Scientist: A tyrosine on one of the target's helices sits at the heart of this site. The target is a DUF3806 domain-containing protein from Paenibacillus: MEDLEIQETINKYCELAISYAQSFNCNLTFEEPSIHIVEEILNHNWNKLMNADEEEKPTDNQIWSMAVVWGTYVGEVMKKSIGEPCKWIFEDGELLLEINKIKANPIIKAYKRIINGPEDSIVSFYDIGCMKLKEYIRTGSW

The starting binder is an antibody Fv: VH: QVQLVQSGAEVKKPGSSVKVSCKASGGGFGYLYLSWVRQAPGQGLEWMGGINLILKEANYAQKFQGRVTITADESSAYMELSSLRSEDTAVYYCATGKGIGYRQYLVYWGQGTLVTVSS VL: DIQMTQSPSTLSASVGDRVTITCRASQNINDYLAWYQQKPGKAPNLLIYKASNLHTGVPSRFSGSGSGTEFTLTISSLQPDDLATYYCQQYYGWPTFGQGTKVEVK

Predicted structure:
Amino acid sequence: MEDLEIQETINKYCELAISYAQSFNCNLTFEEPSIHIVEEILNHNWNKLMNADEEEKPTDNQIWSMAVVWGTYVGEVMKKSIGEPCKWIFEDGELLLEINKIKANPIIKAYKRIINGPEDSIVSFYDIGCMKLKEYIRTGSW
Amino acid sequence: QVQLVQSGAEVKKPGSSVKVSCKASGGGFGYLYLSWVRQAPGQGLEWMGGINLILKEANYAQKFQGRVTITADESSAYMELSSLRSEDTAVYYCATGKGIGYRQYLVYWGQGTLVTVSS
Amino acid sequence: DIQMTQSPSTLSASVGDRVTITCRASQNINDYLAWYQQKPGKAPNLLIYKASNLHTGVPSRFSGSGSGTEFTLTISSLQPDDLATYYCQQYYGWPTFGQGTKVEVK
């Protein structure tokens, strides 16, 4: 029951991500190359935050909304790439990816990408995260 | 700092409608789901419904289905209650919180809006 | 709907007393339970979420316990600032609240 409700919520955020990307003439296909599209979109959001006049800057709520939409998309691509037993969970009001006891937070990573800029690369998070989590599944060692 | 500021008290006649607003002040709404909860004088708390502020999808308690409409824009959320009766006299609160869909606990609360329904 | 029943409805206690309020759910809600404090003329304030987690800024004299259908809010040593009405709320399904427990000075 709860697992299905969580995944339905993720799917709705991903549908919104797909819709937003289409306004940039980009198609999100849930494949690894599409993470680079998300990186560029988050870079645009970071540039707006850094360079806009105070009254045109994104609000905290807008930043979190963007982080949820893009972070859940990235996390869903990670889940598809990693496979079982990677799943979404809801814990302490947060949507997280979990493998056994190891947890990843793509939403907060997207948030950090917007706030801190390229040093918090979402592509790097995806690549390193998938590599480490796949190795953890294979070896049981984190 | 999150502050939720609601519209002022209203006096309404039976059969009419009321629309209460809830505006985020300072750091936005704090969380991504906004609920409406009411409290009749001397009574307990009653969840009416809420809205996902990203998806703009509303959920309603069965008791209020068909009479309540919840909407939101970038800075505010709104609750409209129609076909008012004297039993609808209450303080109406907005609140944001954490959860999945409508399954929320509530963290930031507005100051409340007294709606009085009298003939 | 999931009914939440609090007891007692009113509780008289002295400053310094240990206060216990119980909340019973009509069905299993796991640990999806929150507690709120409400003072007259004010909005509720979150005390506890997920049955036992203390919300940031809430004094450590407050604690919550329970799972399934039976839950308890405890104030280890009642202070004057704790005189209020307390509500439990489940969020396993769509939110419903207990009827409230008013804590009064003896």

With each chain numbered sequentially, rather than by an antibody scheme, how do they meet?

Colleague: All structures and binding effects here are computed predictions, not laboratory measurements. That tyrosine, target Tyr13, hydrogen-bonds to VH Asn52 and lies against VH Ile54 and Leu55, all in CDR-H2. VH Glu57 and Arg103 form salt bridges with target Lys12 and Glu5, respectively, and VL Tyr32 hydrogen-bonds to target Glu2. Each round is compared with the template, the best design so far.

Scientist: How does VH Gly99Arg change affinity for the target?

Colleague: It probably leaves it about unchanged, so the template stays. This CDR-H3 glycine only grazes target Phe90, whereas arginine forms salt bridges with target Glu2 and Glu5. However, the binder shifts, and losses such as VH Leu32's packing against target Val68 may cancel the gain.

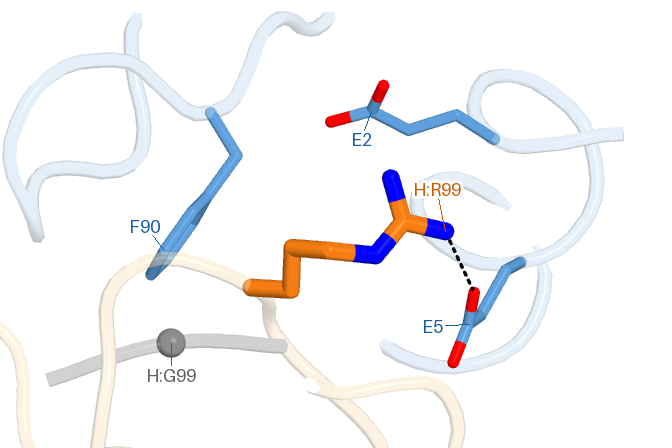
VH Gly99Arg, with the old residue gray, the new one orange, and target Glu2, Glu5 and Phe90 blue. The close-ups each come from a single predicted structure, whose polar contacts are dashed; the text follows the consensus of the predictions, so the two can differ.

Scientist: Is binding diminished in the variant with VH Asn52Asp, Lys56Gly and Gly101Ser?

Colleague: Yes, predicted binding is diminished, and the swaps are dropped. VH Asp52 loses asparagine's hydrogen bond to target Tyr13, while VH Ser101 in CDR-H3 gains one to target Glu5. VH position 56 makes no lasting contact either way. No single swap can be blamed.

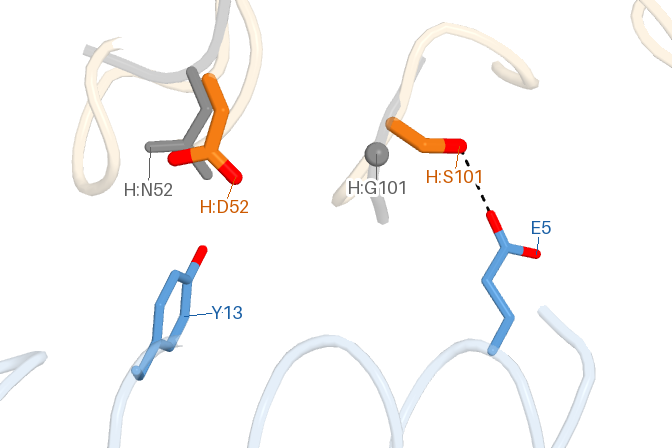
VH Asn52Asp and Gly101Ser with target Glu5 and Tyr13.

Scientist: Is VH Leu55Gln deleterious to binding?

Colleague: Yes, it is predicted to be highly deleterious, so leucine stays. Glutamine still lies against target Lys12 and Tyr13, though VH Glu57 stops packing against that lysine. A polar amide probably suits the aromatic ring and lysine's hydrocarbon stem less well than leucine does.

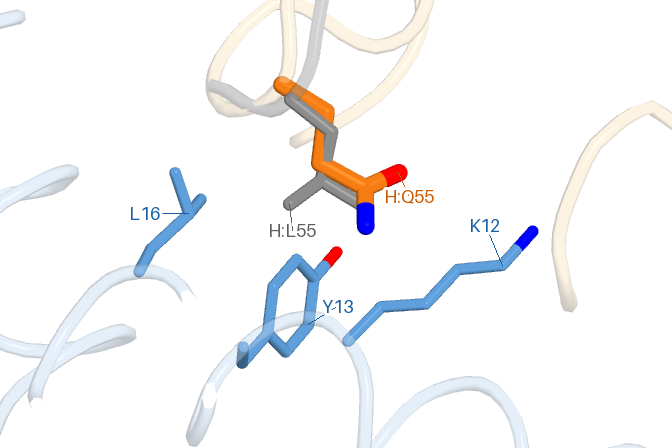
VH Leu55Gln with target Lys12, Tyr13 and Leu16.

Scientist: Is the effect of VH Arg103His on affinity positive, negative, or null?

Colleague: Positive, in the prediction, and it enters the template. This CDR-H3 position trades its salt bridge with target Glu5 for a hydrogen bond. The shorter, less flexible histidine may be easier to hold in place, though the contacts alone don't explain the gain.

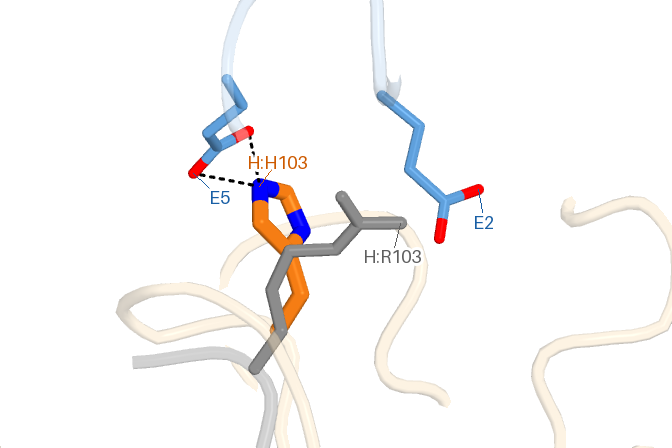
VH Arg103His with target Glu2 and Glu5.

Scientist: Would VH Phe29Ser be considered an affinity-maturing change?

Colleague: Yes, it is expected to mature affinity, and it is kept. In the template, this CDR-H1 phenylalanine rests against target Trp64; serine only brushes target Trp64 and Gly93. A backbone hydrogen bond to target Asn61 also passes from VH Glu74, in the framework, to VH Gly27. Removing bulk may let the loop settle better.

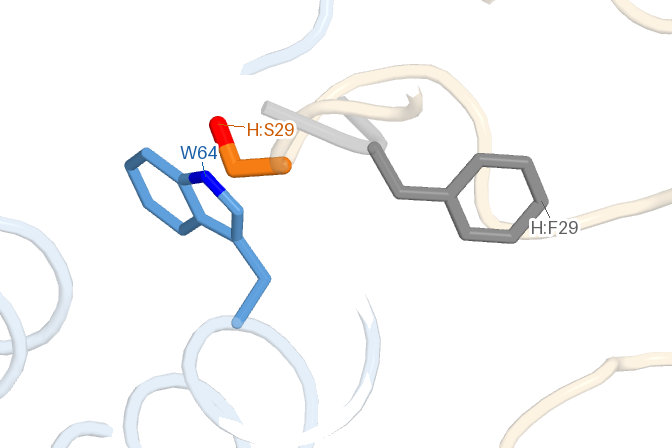
VH Phe29Ser with target Trp64, the old binder laid onto the new pose.

Scientist: Rate VH Ser29Asp and Leu55Phe, together with VL Tyr32Ser, as positive, negative, or null for affinity.

Colleague: Strongly negative, by prediction, so the template stands. The swaps alter VH residues beside target Trp64, Lys12 and Tyr13, and remove the CDR-L1 tyrosine that bonds to target Glu2. The variant cannot be placed reliably on the target, leaving its contacts and the cause unknown.

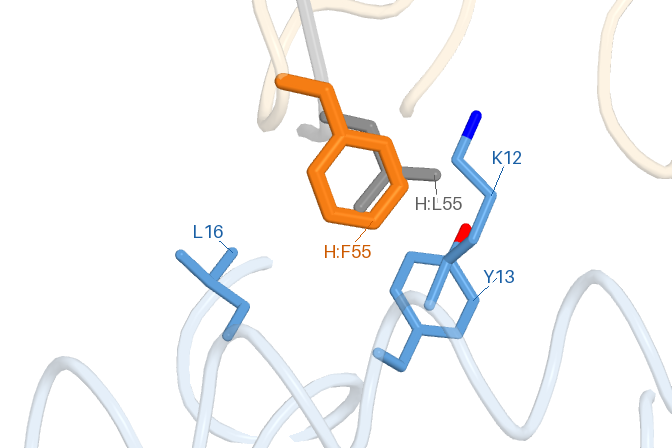
VH Leu55Phe with target Lys12, Tyr13 and Leu16.

Scientist: How does VH Gly28Ser change affinity?

Colleague: It sharply lowers predicted affinity and is set aside. The CDR-H1 glycine grazes target Trp64, but serine finds no steady partner, and VH Gly27 loses its backbone bond to target Asn61. In this template, a side chain may disturb the loop without earning a contact in return.

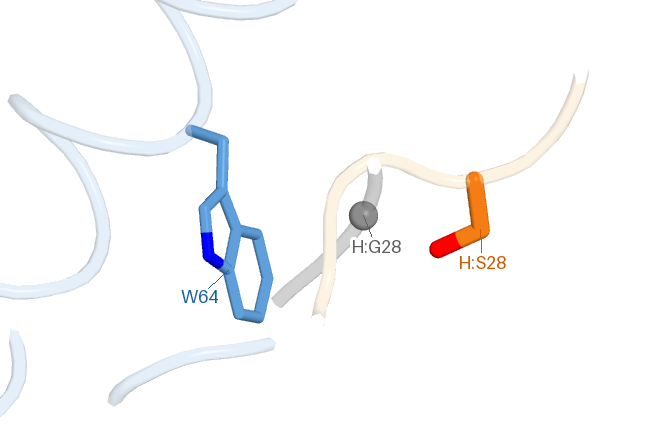
VH Gly28Ser with target Trp64.

Scientist: Is binding diminished with VH Leu55Tyr and Lys98Gln plus VL Tyr32His?

Colleague: Yes, modelled binding is diminished, and the template is unchanged. VH Tyr55 keeps leucine's contacts and also reaches target Leu16. In CDR-H3, VH Gln98 exchanges lysine's packing against target Asp92 and Gly93 for a hydrogen bond to that glycine's backbone, while VL His32 loses the bond to target Glu2. Weaker pairing with these acidic residues may outweigh the added packing, but this round cannot separate the effects.

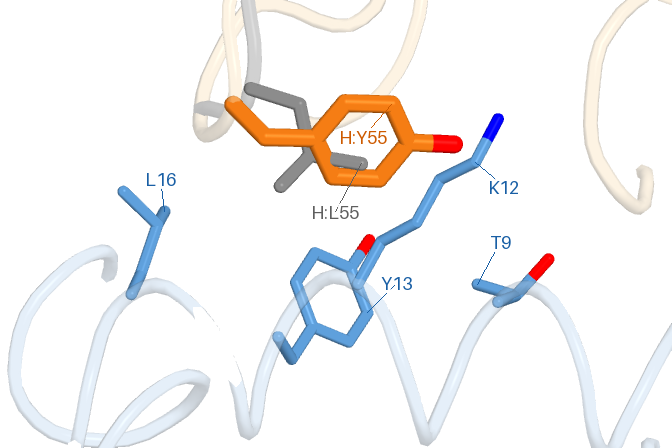
VH Leu55Tyr with target Thr9, Lys12, Tyr13 and Leu16.

Scientist: Is VL Trp94Pro deleterious to binding?

Colleague: No, it is computed to be roughly neutral, and it is not adopted. Neither residue at this CDR-L3 position has a lasting contact with the target. VH Gly27's bond to target Asn61 disappears here too, so its loss alone probably doesn't explain the VH Gly28Ser result.

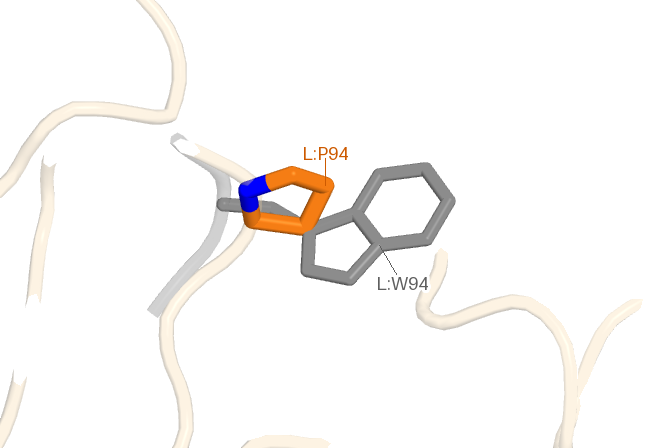
VL Trp94Pro, with no target residue close enough to draw.

Scientist: Is the combined effect of VH Gly26Arg, Asn52Ser and Glu57Pro positive, negative, or null?

Colleague: Strongly negative for predicted affinity, so none is kept. All three positions disengage, giving up a glancing contact with target Asn61, the hydrogen bond to target Tyr13 and the salt bridge with target Lys12, respectively. Serine may be too short to reach and proline has no charge, though their shares of the damage are unknown.

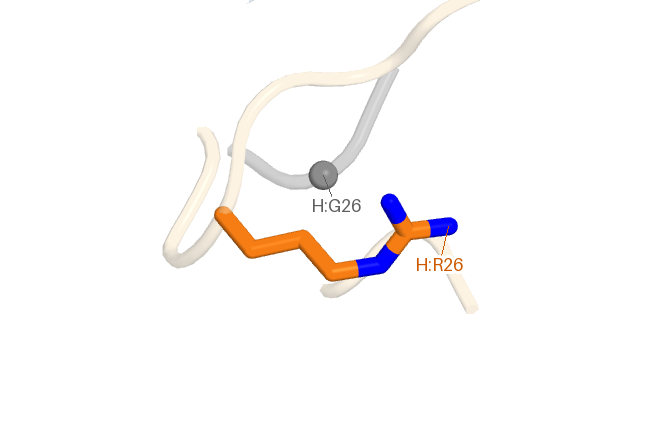
VH Gly26Arg, with no target residue near enough to show.

Scientist: Would VH Gly27Asn and Glu57Tyr with VL Tyr32Phe count as affinity-maturing?

Colleague: No, they are predicted to erode affinity severely and are discarded. The original residues engage target Asn61, Lys12 and Glu2, respectively. Tyrosine lacks glutamate's charge and phenylalanine lacks tyrosine's hydroxyl, which could matter, but no trustworthy bound arrangement emerges to confirm it.

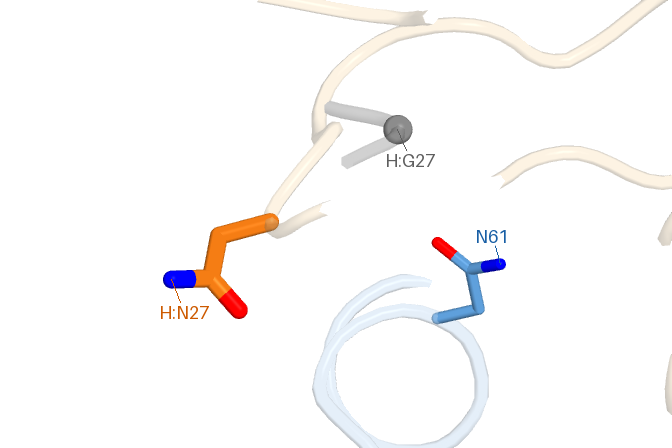
VH Gly27Asn with target Asn61, the variant laid onto the earlier design's pose.

Scientist: Rate VH Gly28Ser, Asn52Asp and Leu55Tyr together as positive, negative, or null.

Colleague: Positive for predicted affinity, and all three join the template. VH Ser28 rests against target Tyr111, where glycine only grazed target Trp64. VH Asp52 keeps the hydrogen bond to target Tyr13 and adds packing. VH Tyr55 extends leucine's contacts to target Glu15 and Leu16, hydrogen-bonding to the glutamate. Elsewhere, VH Leu32 reaches target Leu95, and the backbone bond to target Asn61 returns to VH Glu74. Each swap also appears in a losing round, so their value seems to depend on their company, and none earns sole credit.

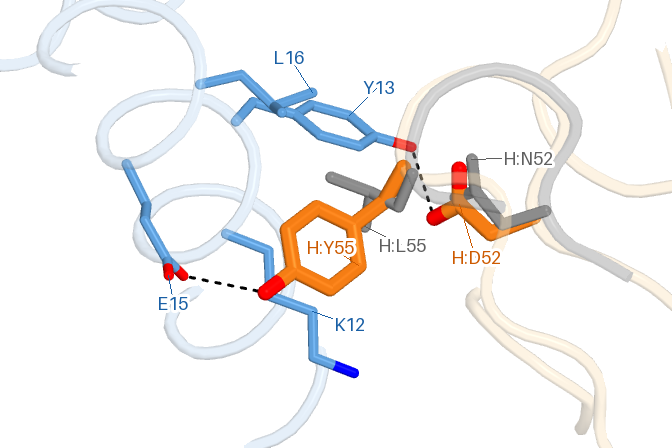
VH Leu55Tyr and Asn52Asp with target Lys12, Tyr13, Glu15 and Leu16.

Scientist: How does VH Tyr55Trp change affinity?

Colleague: It is expected to lower it greatly, so tyrosine stays. Tryptophan still touches target Lys12, Glu15 and Leu16, but loses both the packing against target Tyr13 and the hydrogen bond to target Glu15. Its larger ring system, lacking a hydroxyl, probably fits this helix face poorly.

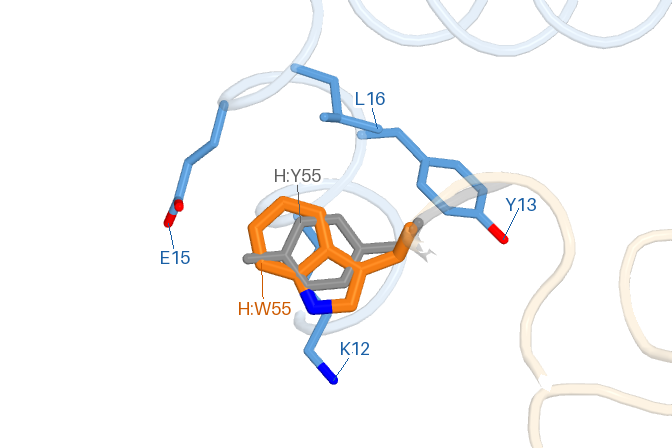
VH Tyr55Trp with target Lys12, Tyr13, Glu15 and Leu16.

Scientist: Is binding diminished in the VH Gly30Phe variant?

Colleague: No, predicted binding is about the same, and the template stands. This CDR-H1 glycine skims target Trp64; phenylalanine also skims target Gly93, Glu94 and Ile108. The ring apparently buries too little surface to help.

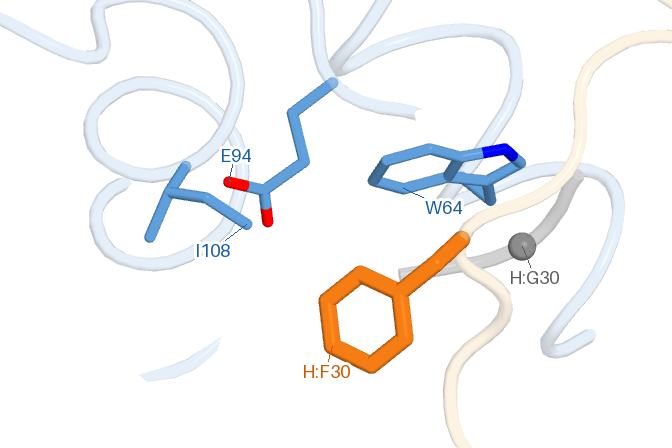
VH Gly30Phe with target Trp64, Glu94 and Ile108.

Scientist: Which design comes out best overall?

Colleague: The one carrying VH Gly28Ser, Phe29Ser, Asn52Asp, Leu55Tyr and Arg103His. It is predicted to bind far better than the start, with a confidently modelled interface: VH: QVQLVQSGAEVKKPGSSVKVSCKASGGSSGYLYLSWVRQAPGQGLEWMGGIDLIYKEANYAQKFQGRVTITADESSAYMELSSLRSEDTAVYYCATGKGIGYHQYLVYWGQGTLVTVSS VL: DIQMTQSPSTLSASVGDRVTITCRASQNINDYLAWYQQKPGKAPNLLIYKASNLHTGVPSRFSGSGSGTEFTLTISSLQPDDLATYYCQQYYGWPTFGQGTKVEVK

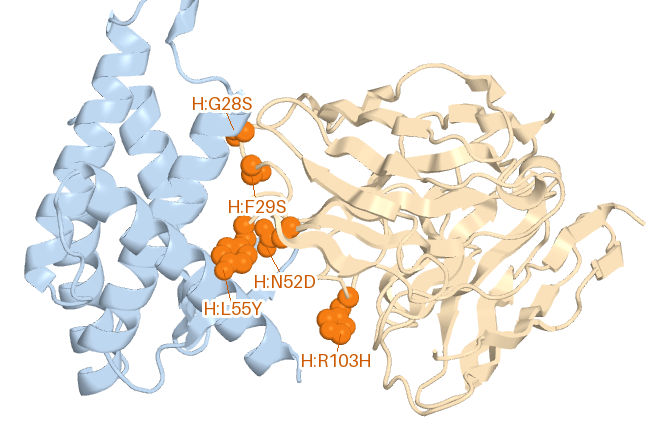
The final complex, with the target pale blue, the binder pale orange and side chains that differ from the start as orange spheres.

Scientist: So what does this target want from a binder?

Colleague: The predictions favor surrounding target Tyr13 with hydrophobic VH Leu32 and Ile54 and a hydrogen-bonding partner at VH position 52. Alongside VH Ser28 and Asp52, they favor VH Tyr55, which both covers that helix face and bonds to target Glu15. Hydrophobic VH Ile100 covers another patch, around target Ile6 and Phe90.

Around these, they favor matched polar groups: acidic VH Glu57 for target Lys12, basic VH Lys98 for target Asp92, VH His103 beside target Glu5, and VL Tyr32 bonding to target Glu2. Of those, only the histidine is tested alone. Near target Trp64, they prefer a small serine to phenylalanine at VH position 29.

They disfavor glutamine or tryptophan at VH position 55, VH Gly28Ser on its own, and combinations that strip away the partners of target Lys12 or Glu2.